# Mutations of a minibinder against a bacterial ABC transporter domain

The target is a bacterial ABC transporter domain-containing protein, possibly represented here by a single domain.

Target sequence: MALNTKRRGNEPLFNMTVKENIMLDDEFTQEEFMKAVKKAKVDKFIGLLDEGYDTVVGERGSKLSDGQRQRVAIARALIRKPKILILDEATSGVDSQTEEEIFDELKEYEMTLIIISHRLSTIRKADKVILLKDGEIRGEGAHEELLKNSPIYREIIESQLVV

Starting binder, 74 residues: SEEELLEAWRQQPAIVQVFIGPGHLGIFDPDDVEFVPPPSEREGLSPEEQRRIREYRFEEILEVARRILEKLNQ

The two are predicted to dock like this:
Amino acid sequence: MALNTKRRGNEPLFNMTVKENIMLDDEFTQEEFMKAVKKAKVDKFIGLLDEGYDTVVGERGSKLSDGQRQRVAIARALIRKPKILILDEATSGVDSQTEEEIFDELKEYEMTLIIISHRLSTIRKADKVILLKDGEIRGEGAHEELLKNSPIYREIIESQLVV
Amino acid sequence: SEEELLEAWRQQPAIVQVFIGPGHLGIFDPDDVEFVPPPSEREGLSPEEQRRIREYRFEEILEVARRILEKLNQ
Repeated sequence: MALNTKRRGNEPLFNMTVKENIMLDDEFTQEEFMKAVKKAKVDKFIGLLDEGYDTVVGERGSKLSDGQRQRVAIARALIRKPKILILDEATSGVDSQTEEEIFDELKEYEMTLIIISHRLSTIRKADKVILLKDGEIRGEGAHEELLKNSPIYREIIESQLVV
Repeated sequence: SEEELLEAWRQQPAIVQVFIGPGHLGIFDPDDVEFVPPPSEREGLSPEEQRRIREYRFEEILEVARRILEKLNQ
């Protein structure tokens, strides 16, 4: 029953409450829970749900919007106080202002963030940017250096500006 | 096949952004990592295929993270 518990956070949301999806089989204080949901901005939408944090979200979180599911998943990760947090297109369904607020909260944590995203707002602020393709590093450096030195990187960034 | 799906995923470019935190002391422990995967609903993929892709993507990004940490000690 406890097998693979370290990897359950990588799974989609379960047909359980919002609170249960964040805590899973672990116990956290109310202060720890509220800190995580505020940092992930779950508190910004929870009042729209009839049962609040006790709302059952459906299979794979089907009753939540994409951005709501993503914020619950971020809270699930944050409550565990990782030293390294990997966000793999984890805010694609979140509006840009809320995403910026989440990012600002995450930068206040004592952890390293690894974000996979094409959004210029975070790319320009990163300590290091890495272009990964075919399992290989194709470029590495600050955003401005890659713009100068990598035609592939320029093409990717330019396609994002047009969209 | 699973191998074809993994290869297609690896062929897509990813922009990996690193924000180095103050609590990073150079010792890498996979148990200190939390991963928030991309949305599970991808066109043409079963839930099982998406799970396997999440796992391989996590492992690849974890290796990138390890390399970044090694450079902090140089």

The target's site spans strands containing Ile84–Asp88, Thr112–Ser117 and Asp127–Lys133, with adjoining helices and loops. The binder meets it with two strands, two helices and their connecting loops. All structures and binding effects are computational predictions, not measurements.

Each variant is made from, and compared with, the reference: the best design so far. Mutated residues belong to the binder, and their contact partners to the target.

## p.Arg10Tyr and p.Val18Thr

Arg10, in the first helix, contacts target Asp134. Val18, in the first strand, forms backbone hydrogen bonds with Asp127 and Lys128. The modelled interface deteriorates. Tyr10 reaches Asp134 and Gly135, and Thr18 adds a bond to the Lys128 backbone, so lost contacts offer little explanation. Removing a positive charge near Asp134 may contribute.

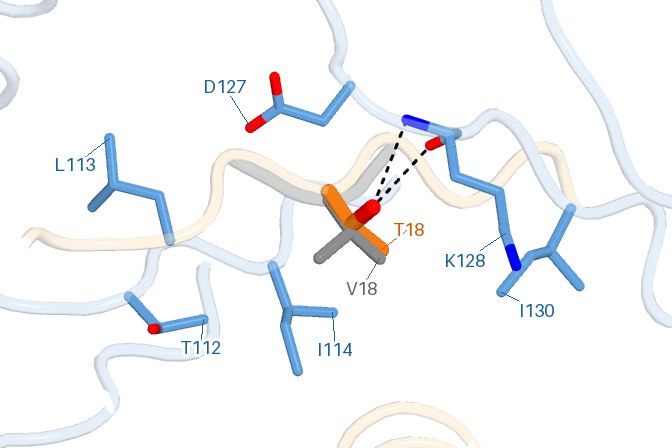
The p.Val18Thr site near Asp127 and Lys128, with the old side chain gray, the new one orange and target residues blue. Dashes in these pictures mark polar contacts in a single prediction; the text counts only contacts that most of the models share.

## p.Ile15Leu and p.Val16Ile

In the first strand, Ile15 touches target His118, Tyr153 and Ile156 and bonds to the Ser117 backbone; Val16 touches Ile116 and Leu132. Predicted affinity is essentially unchanged, and the reference stays. Leu15 trades His118 and Ser117 for Leu131, while Ile16 keeps valine's partners. Both plausibly preserve the hydrophobic fit.

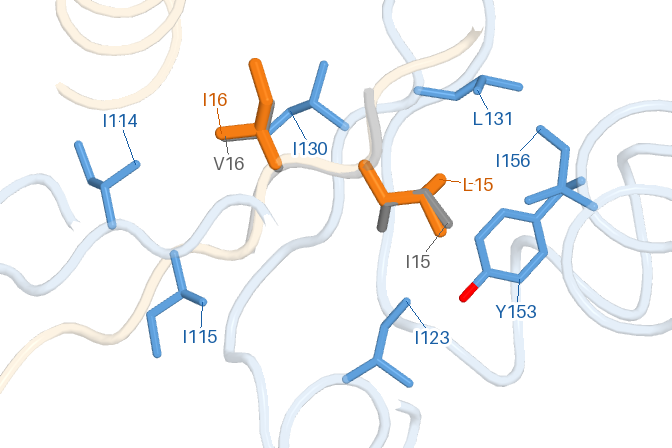
Mutations p.Ile15Leu and p.Val16Ile near target Ile130, Leu131, Tyr153 and Ile156.

## p.Pro38Gln and p.Ala65Lys

Loop residue Pro38 rests on target Asp88, and Ala65, in the second helix, grazes Ile114. The variant is predicted to bind much more weakly. Gln38 gains a backbone bond to Asp88, but Lys65 lies against Ile84 and Ile114, where burying a charge is probably costly.

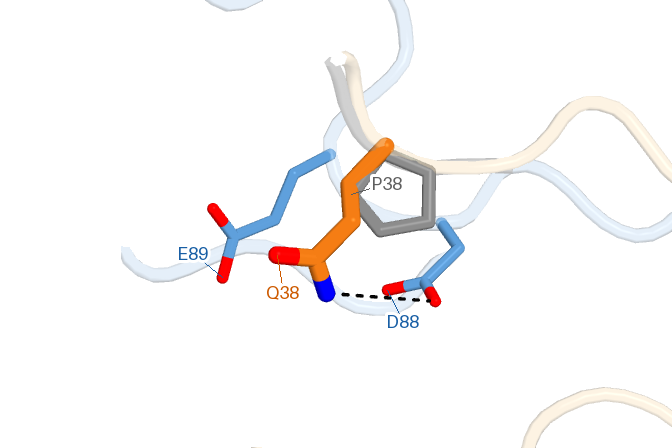
Mutation p.Pro38Gln beside target Asp88 and Glu89.

## p.Ala14His and p.Arg67Glu

Ala14, in the first strand, bonds to the backbone of target Leu132; helical Arg67 only brushes Ile137. Predicted affinity rises, and this variant becomes the reference. Both positions keep their contacts, leaving the gain unexplained locally. Elsewhere, binder Val16 gains Ile130 packing and binder Ile61 reaches Asp88.

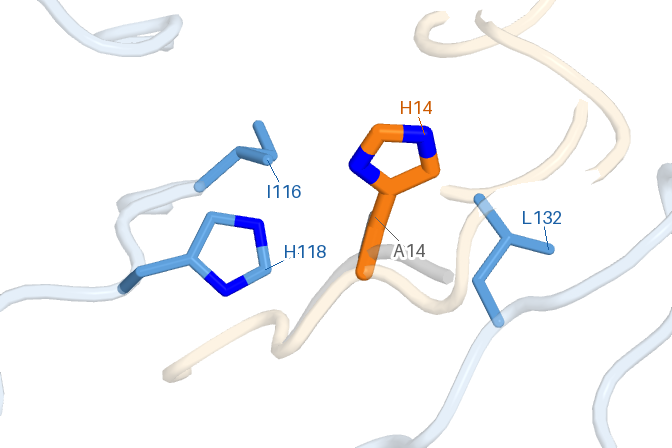
Mutation p.Ala14His near target Ile116, His118 and Leu132.

## p.Gln17Asn and p.Phe58Arg

Strand residue Gln17 hydrogen-bonds to target Thr122 and the backbones of Ile115 and Ile123. Helical Phe58 packs against Arg7. The modelled interface holds level, leaving the reference in place. Asn17 bonds to the Ile115 and Ser117 backbones, perhaps replacing the lost polar contacts. Arg58 brings like charge near Arg7 without an evident net penalty.

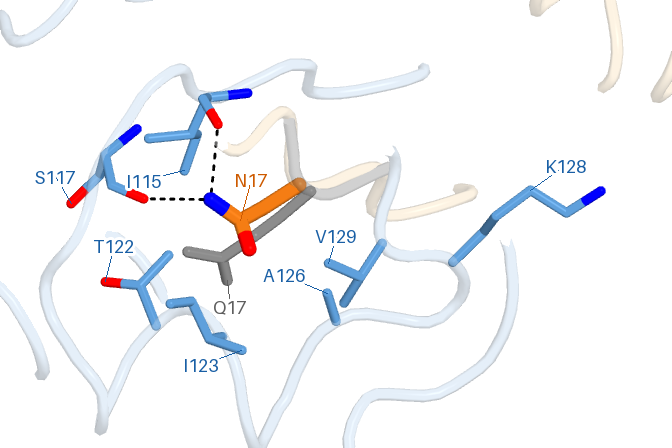
Mutation p.Gln17Asn among target Ile115, Ser117, Thr122 and Ile123.

## p.Ile68Leu and p.Lys71Tyr

On the second helix, Ile68 contacts target Ile130, and Lys71 forms a salt bridge with Glu140. This variant is less likely to bind, by the model. Leu68 retains Ile130, whereas uncharged Tyr71 scarcely reaches Glu140, suggesting that the ion pair matters.

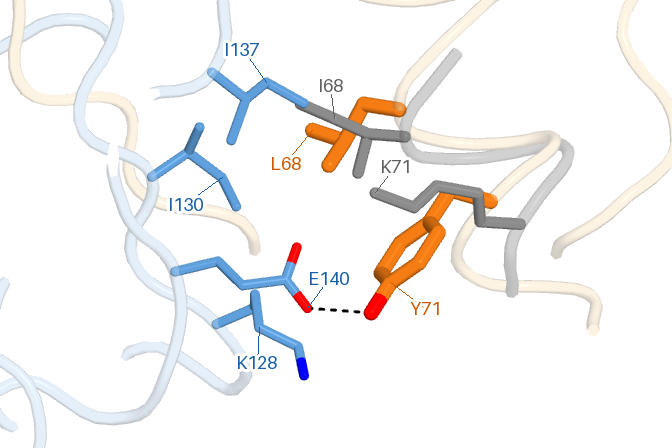
Mutations p.Ile68Leu and p.Lys71Tyr near target Ile130 and Glu140.

## p.Ile15Leu, p.Val16Leu and p.Gly26Pro

Ile15 touches target Tyr153 and Ile156, Val16 touches Ile116 and Ile130, and loop residue Gly26 has no steady partner. The modelled interface improves, and all three mutations carry forward. Leu15 adds Leu120, Val129 and Leu131; Leu16 adds Ile114 and Leu132; Pro26 grazes Thr112. Fuller hydrophobic packing is a likely cause, although p.Ile15Leu brought no gain when paired with p.Val16Ile.

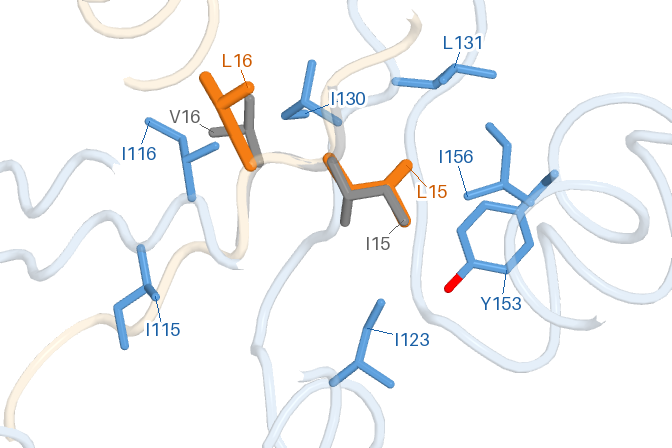
Mutations p.Ile15Leu and p.Val16Leu near target Ile116, Ile130, Leu131 and Tyr153.

## p.Gln11Tyr, p.His14Val and p.His24Met

Helical Gln11 and strand residue His14 bond through their backbones to target Lys133 and Leu132, respectively. Loop residue His24 contacts Lys83, Glu110 and Met111 and hydrogen-bonds to Thr112. Predicted affinity falls sharply. Tyr11 and Val14 preserve the backbone bonds, but Met24 loses Lys83 and Thr112. Histidine's polar ring may anchor this loop.

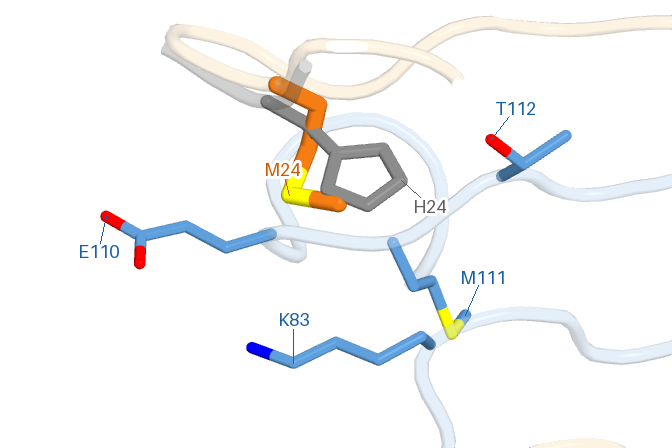
Mutation p.His24Met beside target Lys83, Glu110, Met111 and Thr112.

## p.Gln11Met, p.Leu15Lys and p.Gln17Asn

Gln11 bonds to target Lys133, Leu15 fills the hydrophobic patch around Leu131 and Tyr153, and Gln17 bonds to Ile115, Thr122 and Ile123. The modelled interface deteriorates severely. Met11 loses contact, Lys15 keeps only Ile156, and Asn17 loses its hydrogen bonds. Because Asn17 was tolerated earlier, a charge in the hydrophobic patch is the stronger suspect.

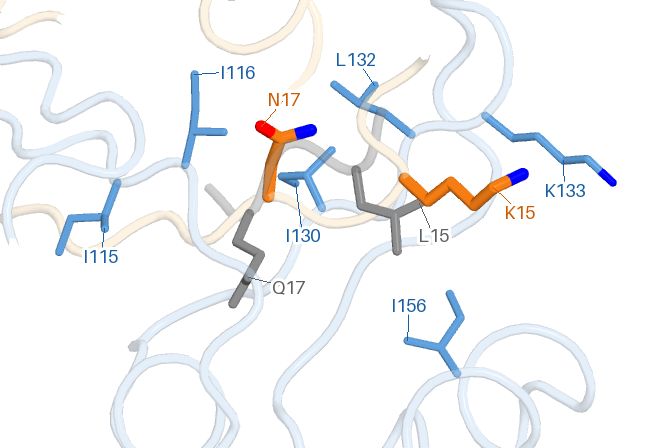
Mutations p.Leu15Lys and p.Gln17Asn near target Ile115, Ile130 and Ile156, with the old binder overlaid on the new pose.

## p.Phe58Ile and p.Val64Thr

In the second helix, Phe58 touches target Arg7, and Val64 touches Leu132 and Ile137. The model predicts weaker binding. Ile58 contacts Asn10 instead, Thr64 loses Leu132, and binder Arg54 loses its salt bridge to Glu11. A hydroxyl probably suits the nonpolar surface at Leu132 poorly.

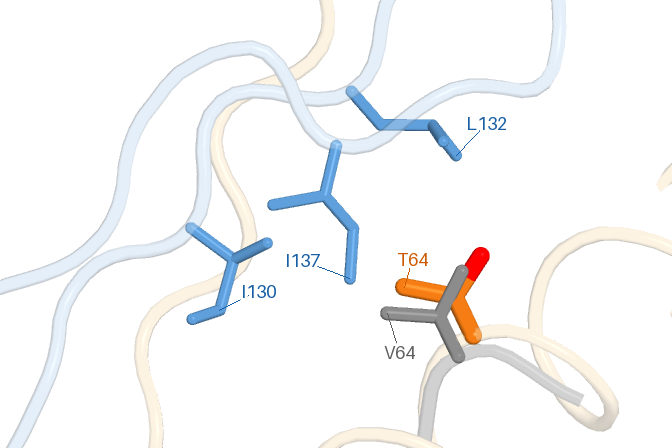
Mutation p.Val64Thr near target Ile130, Leu132 and Ile137.

## p.Asp32Asn and p.Pro38Arg

These loop positions flank the second strand. Asp32 bonds to the backbones of target Lys83 and Ile84, and Pro38 rests on Asp88. The variant is predicted to bind more tightly and becomes the reference. Asn32 retains its contacts. Arg38 touches Glu89 and forms a backbone bond and salt bridge with Asp88, while binder Arg57 loses its own bridge there. Unlike proline, arginine offers a backbone NH and a positive charge, which plausibly suit this acidic spot.

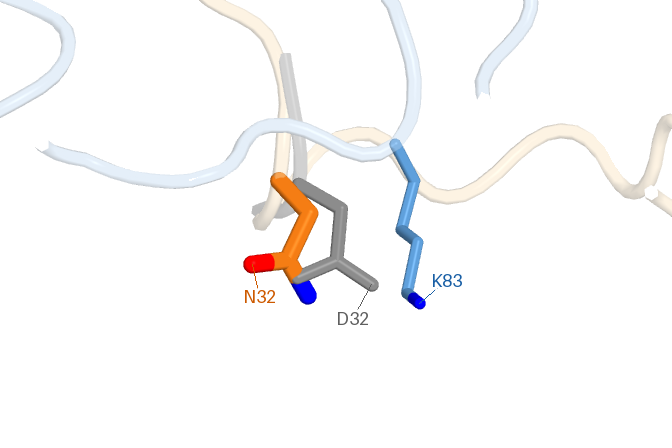
Mutation p.Asp32Asn beside target Lys83.

## p.His14Asn, p.Leu16Glu and p.Pro37Arg

His14 bonds to target Leu132, Leu16 packs among Ile114, Ile116, Ile130 and Leu132, and loop residue Pro37 touches Asn10. Binding becomes far less likely, by the model. No reliable placement emerges, so new contacts are unknown. A carboxylate at the hydrophobic position 16 is a plausible cause.

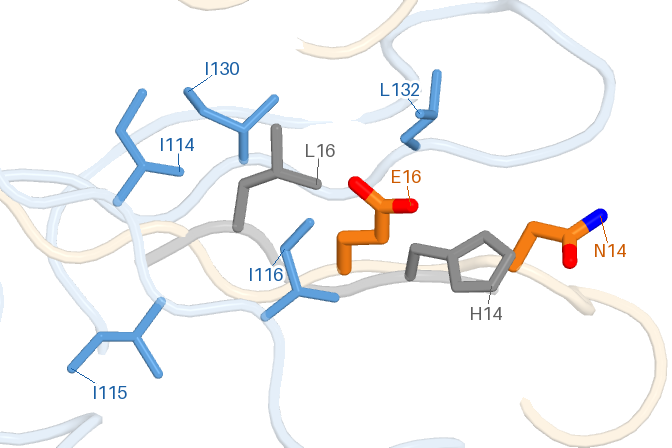
Mutations p.Leu16Glu and p.His14Asn near target Ile114, Ile116, Ile130 and Leu132, with the variant overlaid on the earlier pose.

## p.Phe35Glu and p.Glu67His

Phe35, in the second strand, lies against target Asn10, Ile86 and Asp88; Glu67 brushes Ile137. Predicted affinity drops steeply. The binder shifts, and neither new residue keeps a steady contact. Glu35 probably both sacrifices aromatic packing and repels Asp88.

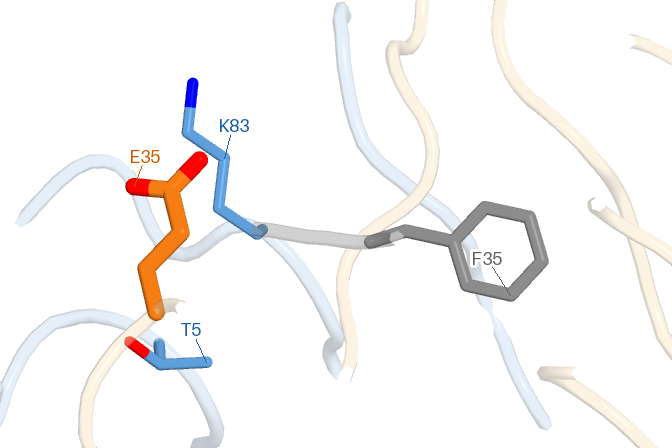
Mutation p.Phe35Glu with target Thr5 and Lys83, with the old binder overlaid on the new pose.

## p.Asp31Glu and p.Pro37His

Of these loop residues, Asp31 has no steady partner and Pro37 touches target Asn10. The modelled interface worsens. Glu31 remains unengaged, while His37 hydrogen-bonds to Asp88 and binder Arg38 loses its salt bridge there. The two may compete for the same carboxylate.

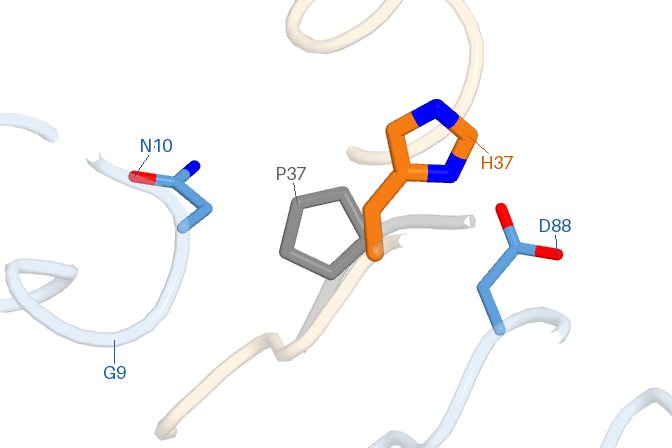
Mutation p.Pro37His near target Gly9, Asn10 and Asp88.

## p.His24Ala, p.Glu34Asn and p.Val36Ala

His24 bonds to target Thr112. In the second strand, Glu34 contacts Ala77, Arg80 and Pro82, and Val36 contacts Ala73, Ile74, Leu87 and Ala90; both also form backbone bonds. Much weaker binding is predicted. The binder moves, Ala24 keeps only Met111, and Asn34 and Ala36 disengage. Shortening three packed side chains likely removes too much support.

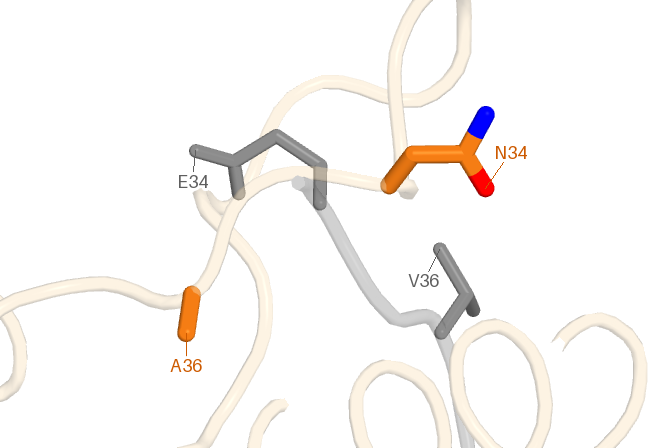
Mutations p.Glu34Asn and p.Val36Ala, with the old binder overlaid on the new pose and no target residue close enough to draw.

## p.Val33Gln and p.Arg38Tyr

Strand residue Val33 packs against target Ile84, and Arg38 pairs with Asp88. The variant is far less likely to bind, by the model, and its position on the target is uncertain. Losing a hydrophobic contact and an ion pair together could account for this.

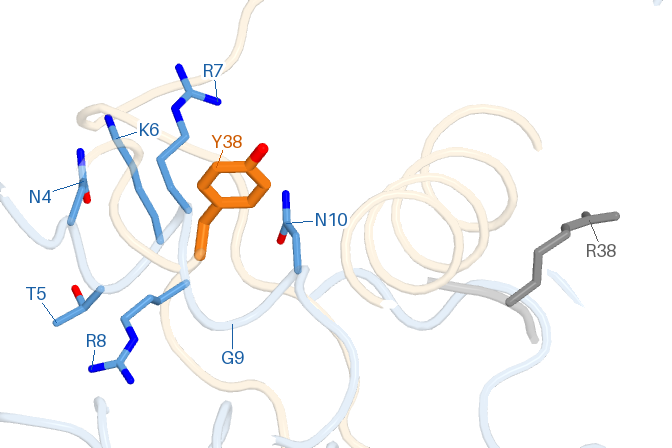
Mutation p.Arg38Tyr near target Asn4–Asn10, with the variant overlaid on the earlier pose.

## p.Pro22Lys and p.Glu67Gln

Loop residue Pro22 touches target Glu108, and Glu67 grazes Ile137. Predicted affinity barely moves, so the reference is retained. Lys22 only brushes Glu110, and Gln67 behaves like glutamate. Both positions appear peripheral.

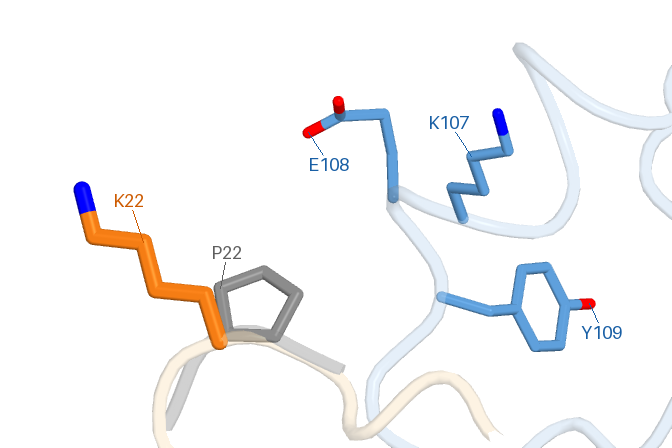
Mutation p.Pro22Lys near target Lys107, Glu108 and Tyr109.

## p.Glu34Arg and p.Lys71Arg

Glu34 sits against target Arg80 and bonds to the Ile84 and Ile86 backbones; Lys71 pairs with Glu140. The modelled interface deteriorates greatly. Neither arginine makes a steady contact. Repulsion between Arg34 and target Arg80 is plausible, although the lost Glu140 bridge may also count.

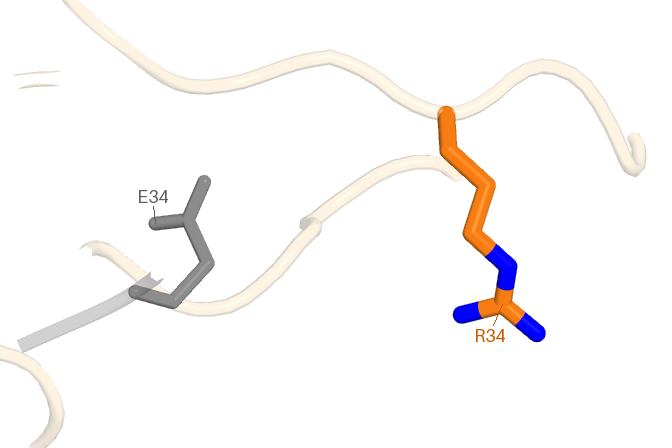
Mutation p.Glu34Arg, with the old binder overlaid on the new pose and no target residue within drawing range.

## p.His14Ile and p.Gln17Phe

His14 bonds to the target Leu132 backbone, and Gln17 to Ile115, Thr122 and Ile123. Predicted affinity falls. Ile14 adds packing on Leu132, and Phe17 reaches Ala126 and Val129 but loses the bonds to Thr122 and Ile123. Extra hydrophobic contact apparently does not replace an amide's hydrogen bonds.

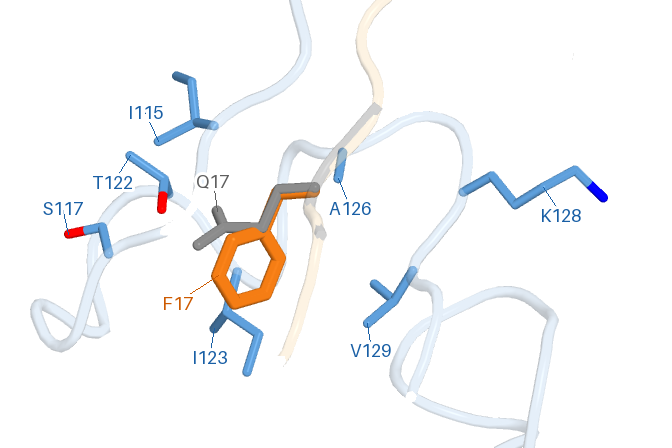
Mutation p.Gln17Phe among target Ile115, Thr122, Ile123, Ala126 and Val129.

## The resulting design and the target's preferences

The best design carries p.Ala14His, p.Ile15Leu, p.Val16Leu, p.Gly26Pro, p.Asp32Asn, p.Pro38Arg and p.Arg67Glu. Its interface is confidently modelled, and it is predicted to bind much more tightly than the starting binder.

Final sequence: SEEELLEAWRQQPHLLQVFIGPGHLPIFDPDNVEFVPRPSEREGLSPEEQRRIREYRFEEILEVAREILEKLNQ

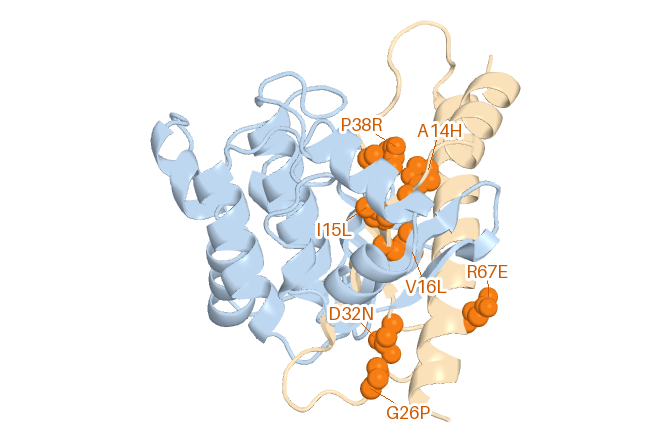
The final complex, with the target pale blue, the binder pale orange and side chains differing from the start as orange spheres.

Because mutations came in groups, individual contributions remain inferences. The predictions favor two binder strands, around positions 14–19 and 33–36, that pair with the target's backbone. They favor leucine at 15 and 16 and hydrophobic side chains at 33, 35, 36 and 64. Preferred polar residues are an amide at 17, histidine at 24 beside target Thr112, glutamate at 34 beside Arg80, arginine at 38 for Asp88 and lysine at 71 for Glu140. Binder positions 22 and 67 appear permissive.

The predictions argue against charges at binder positions 15, 16, 35 and 65, a positive residue at 34, replacing Pro37 with histidine or arginine, and shortening the second strand's packed side chains.